Designing a nanobody against a DUF59 domain

How does a nanobody hold a surface that mixes greasy side chains, charged groups and polar backbone? This site on a DUF59 domain-containing protein from Micrococcales has all three. Covering hydrophobic groups pays, but any polar group stripped of water needs a new partner.

The target sequence: MTPPRTTAEPAGDERMRQLQAARDALSYVFDPELEVDLVNLGLVYGIEHDADGTIVLTLTLTTPECPLTHRIEQDIDFHLKHVVPAYRISWVWIPRWHEGLITEEGRDMLLTAGYRVSVRKFGL

The starting nanobody: QVQLVESGGGLVQAGGSLRLSCAASGSTFGISIMGWYRQAPGKQRELVAVIINGRIILYADSVEGRSTISSDNAKNTVYLQLSSLKPEDTAVYYCNAARGSDSPSTPNEEYWGQGTQVTVSS

Residues are numbered sequentially along each chain, with no antibody numbering scheme. All structures and effects here come from a structure prediction model, and real binding may differ. Each variant is compared with the template, the best design so far.

What does V50F do in CDR2, where the valine rests on the target's P95? It is expected to make little difference, so the template stays. The ring reaches the target's I94 as well as P95, but framework contacts with the target's K121 and F122 are lost, perhaps cancelling the gain.

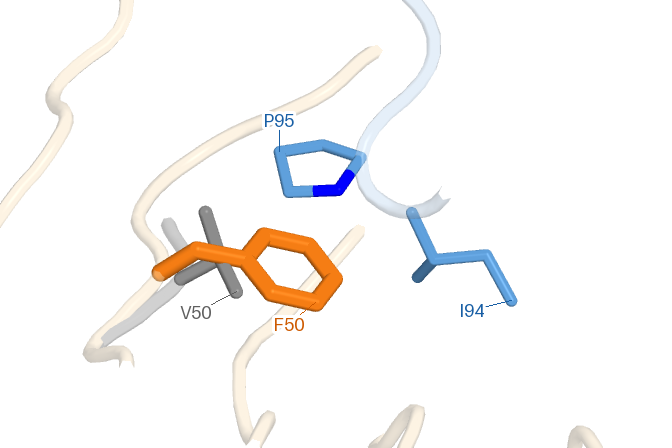
V50F beside the target's I94 and P95, with the old side chain gray, the new one orange and target residues blue. Only one of the repeated predictions is pictured each time, with dashes for its possible hydrogen bonds; the description keeps to bonds found in a majority of the models.

How about N108G in CDR3, where the asparagine hydrogen-bonds to the target's backbone at W91 and W93? This edit is expected to hurt. Glycine makes no lasting contact, and the likely cost is the loss of an amide that satisfied those backbone groups.

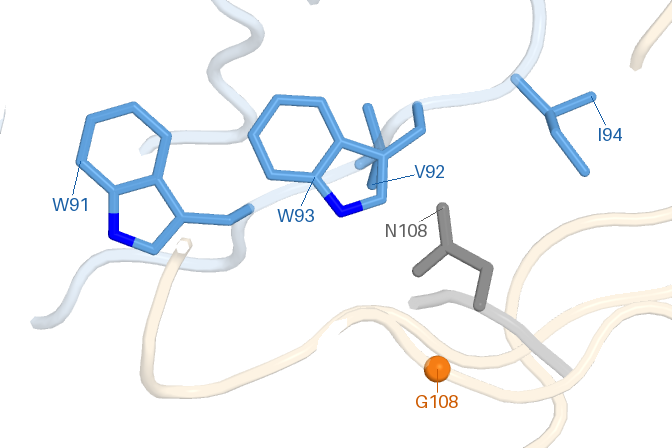
N108G with the target's W91, V92, W93 and I94.

What happens with A98W, at a CDR3 alanine that only grazes the target's I94? It is expected to hurt badly. The model cannot place this variant with confidence, so there are no reliable contacts to read. Tryptophan may simply be too large here.

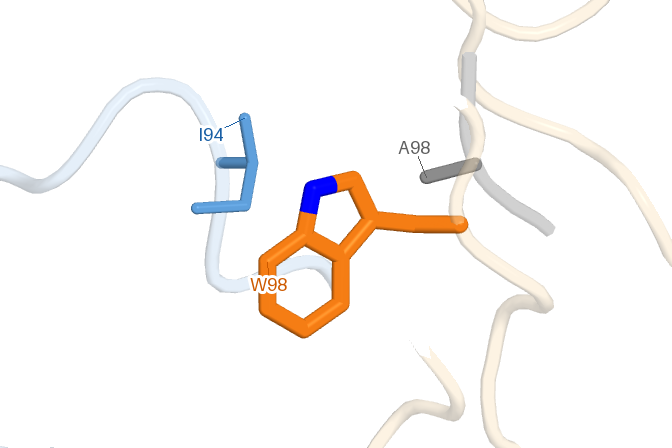
A98W near the target's I94.

And S101T, where the serine's backbone hydrogen-bonds to that of the target's W91? No real change is expected, and the template stands. Threonine keeps the bond and adds packing on W91, while the binder's N108 loses its own bond to that residue, possibly an even trade.

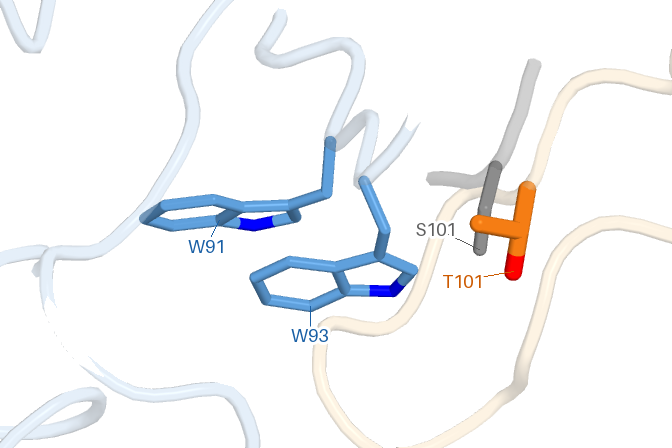
S101T with the target's W91 and W93.

What comes of P104G, given that the proline lies against the target's T69, W91 and W93? The effect is expected to be about neutral, and proline stays. Glycine only brushes these residues and their neighbours, which suggests that the ring's packing is not essential in this template.

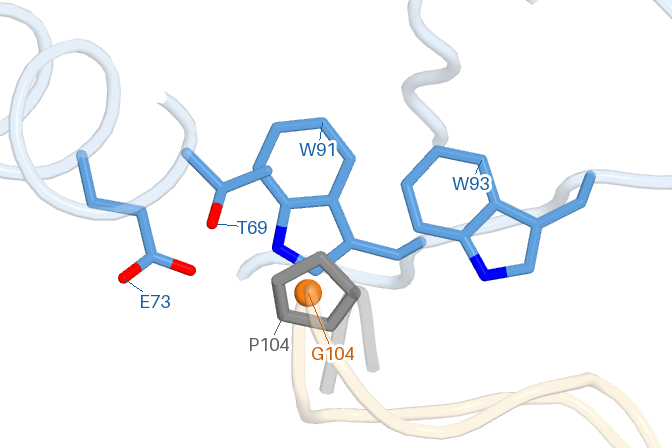
P104G among the target's T69, E73, W91 and W93.

How does G100A fare, at a glycine in light contact with the target's S90 and W91? It is expected to help, and this variant becomes the template. Alanine also brushes the target's V92, and the binder's N108 gains a hydrogen bond to the backbone of the target's I94. Since alanine allows fewer backbone conformations than glycine, it may steady CDR3 against the target's strand.

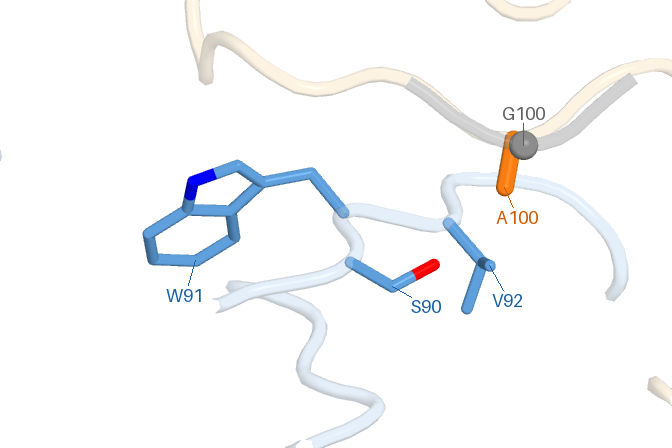
G100A beside the target's S90, W91 and V92.

What does S101T do with A100 next door, the serine still paired with the target's W91 backbone? This time it is expected to hurt. Threonine again keeps the bond and packs on W91, so the contacts do not explain the drop. Perhaps the altered loop accommodates a branched side chain less well.

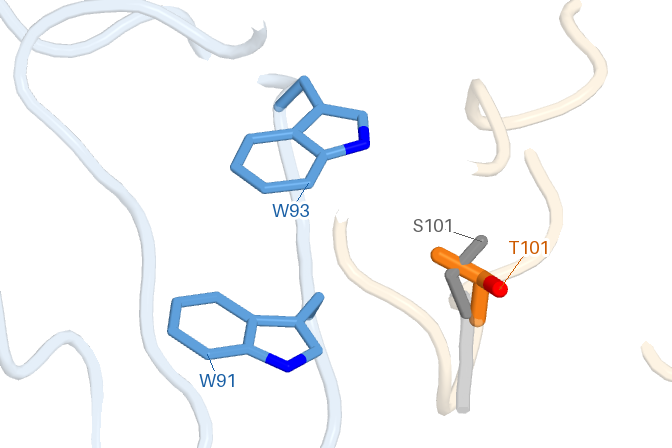
S101T in the A100 template, with the target's W91 and W93.

What about N108Y, now that the asparagine bonds to the target's backbone at W91, W93 and I94 and packs along V92 to I94? The edit is expected to hurt. Tyrosine still lies against W93 and I94 but makes none of those bonds, and the binder's T106 loses its bond to W93. As with glycine, the missing amide is the likely cause.

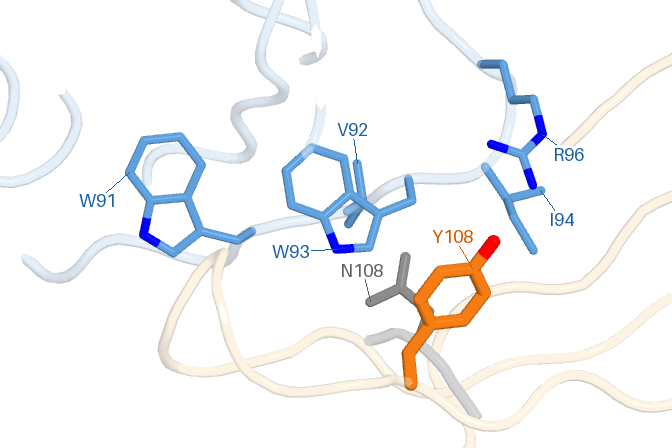
N108Y with the target's W91, V92, W93 and I94.

How does R55H play out in CDR2, where the template's arginine forms a salt bridge with the target's E48? Little change is expected, and arginine stays. The shorter, mostly neutral histidine only skims E48. The bridge seems to be worth little, as is common when water competes for both charges.

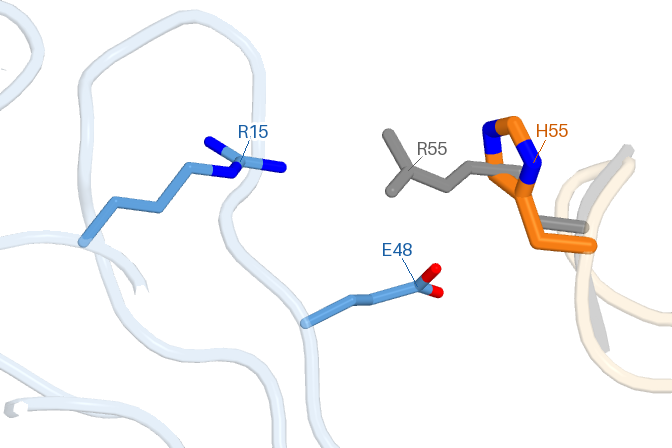
R55H with the target's R15 and E48.

What follows from S101G, at the serine whose backbone pairs with the target's W91? It is expected to hurt. The hydrogen bond survives, so the contacts offer no explanation, though glycine may leave the loop too flexible.

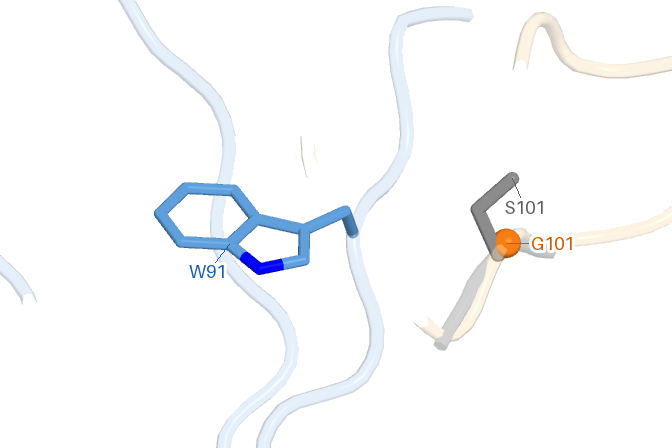
S101G beside the target's W91.

And I52V, at a CDR2 isoleucine that sits against the target's T58? This edit is also expected to hurt. Valine makes only glancing contact with the target's T58, I94 and P95. The binder's N53 gains a hydrogen bond to the target's T58, but its I56 and L58 come away from the target's T58 and Y45, respectively. One carbon fewer seems to loosen the surrounding hydrophobic patch.

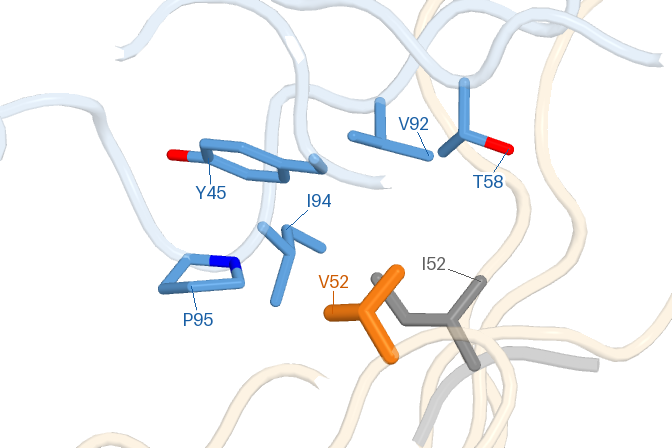
I52V with the target's Y45, T58, I94 and P95.

What does P104E do, where the template's proline rests on the target's T69, E73, W91 and W93? It is expected to hurt severely. Glutamate keeps only T69 and W93, and the binder's N108 loses its bonds to the target's W91 and I94. Since glycine was tolerated earlier, the trouble is probably less the missing ring than a negative charge near the target's acidic E73 and its tryptophans.

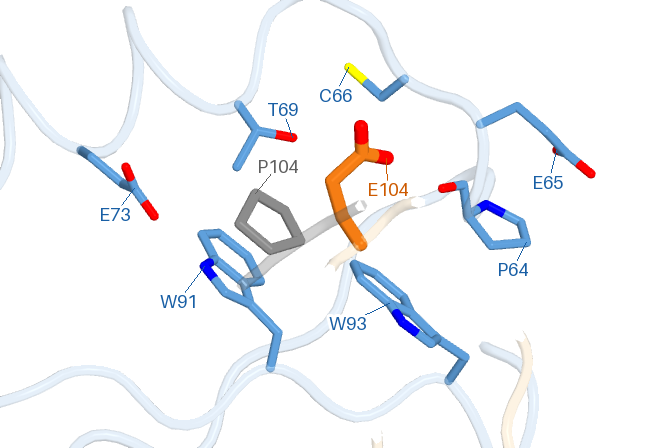
P104E among the target's E65, T69, E73, W91 and W93.

How does S101D fare at the serine that bonds to the target's W91 backbone? A large loss is expected. Aspartate gives up that bond and hardly meets W91. The binder's N108 also loses its bond to W91, and its P104 leaves the target's E73. A carboxylate is costly to remove from water, which may pull the loop out of position.

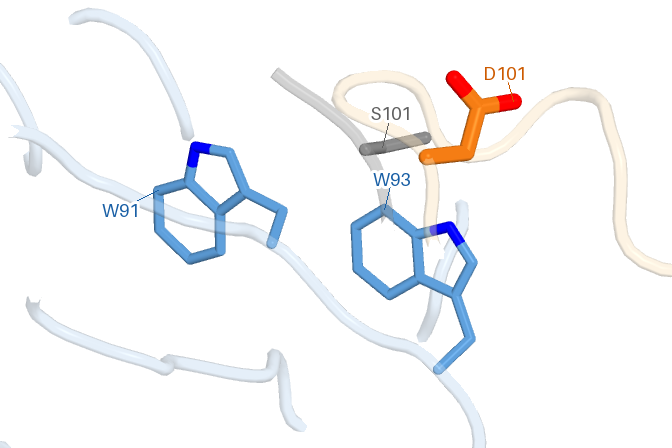
S101D with the target's W91 and W93.

What about L58F in CDR2, where the leucine lies against the target's Y45 and P95? It is expected to help greatly, and this variant becomes the template. Phenylalanine has the same two partners, so the gain probably lies in the fit, as a flat aromatic ring suits both tyrosine and proline. It comes even though the binder's I52 leaves the target's T58 and its N108 drops the bond to the target's I94.

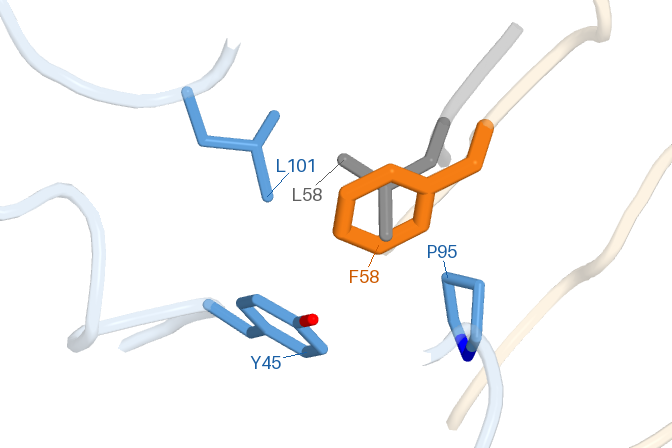
L58F with the target's Y45, P95 and L101.

What happens with A98E, at the alanine that lightly touches the target's I94? It is expected to hurt badly. Glutamate makes no more of I94, and the nanobody shifts, with its V50, P104 and T106 losing contacts. Taken with the tryptophan result, this suggests little room here, and a charge beside isoleucine may add to the cost.

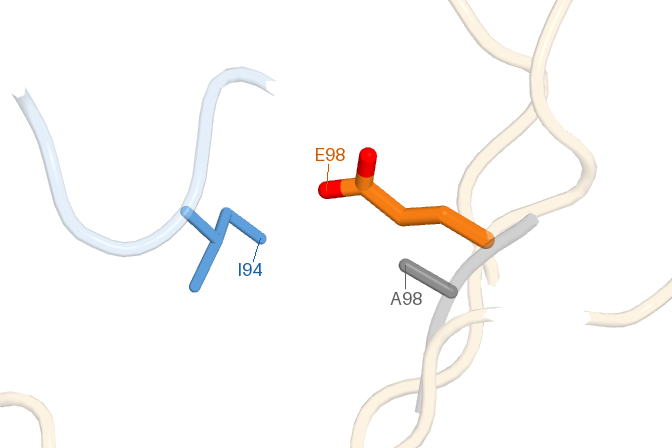
A98E near the target's I94.

And S101M, where the serine still pairs with the backbone of the target's W91? The edit is expected to hurt. Methionine keeps the bond but adds no packing, and the contacts give no clear cause. Serine may best suit the shape of this loop.

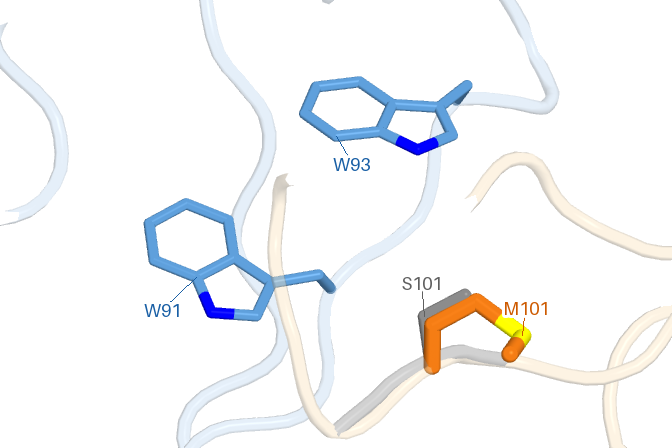
S101M with the target's W91 and W93.

The best design carries G100A and L58F. It has a confidently modelled interface and is predicted to be far better than the start.

Its sequence: QVQLVESGGGLVQAGGSLRLSCAASGSTFGISIMGWYRQAPGKQRELVAVIINGRIIFYADSVEGRSTISSDNAKNTVYLQLSSLKPEDTAVYYCNAARASDSPSTPNEEYWGQGTQVTVSS

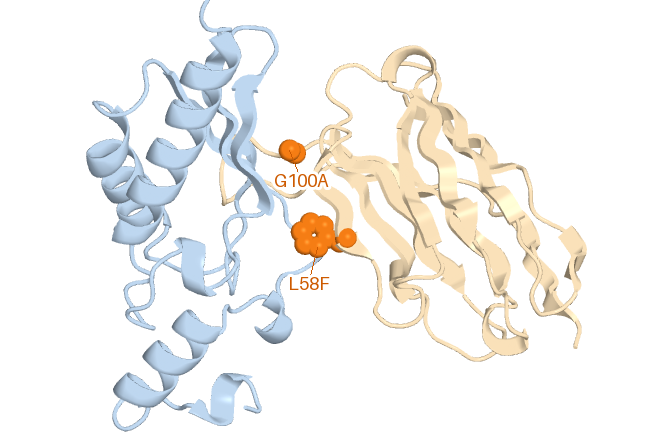
The final complex, with the target pale blue, the binder pale orange and the side chains that differ from the start as orange spheres.

So what does this target want? On the hydrophobic patch around its Y45, T58, I94 and P95, the predictions favor close nonpolar packing: phenylalanine at binder position 58 and isoleucine over valine at 52, with the binder's I33, V50 and I56 covering the rest. The binder's N53 and R55 meet the target's E48, though the salt bridge appears optional.

Along the target's W91 to I94, the predictions favor backbone hydrogen bonds from CDR3. That means asparagine at binder position 108, serine at 101 and the main chain of T106, supported by small alanines at 98 and 100. They argue against bulk at 98, against losing the amide at 108 and against replacing serine at 101 once A100 is in place. Acidic side chains at 98, 101 or 104 are each expected to hurt badly.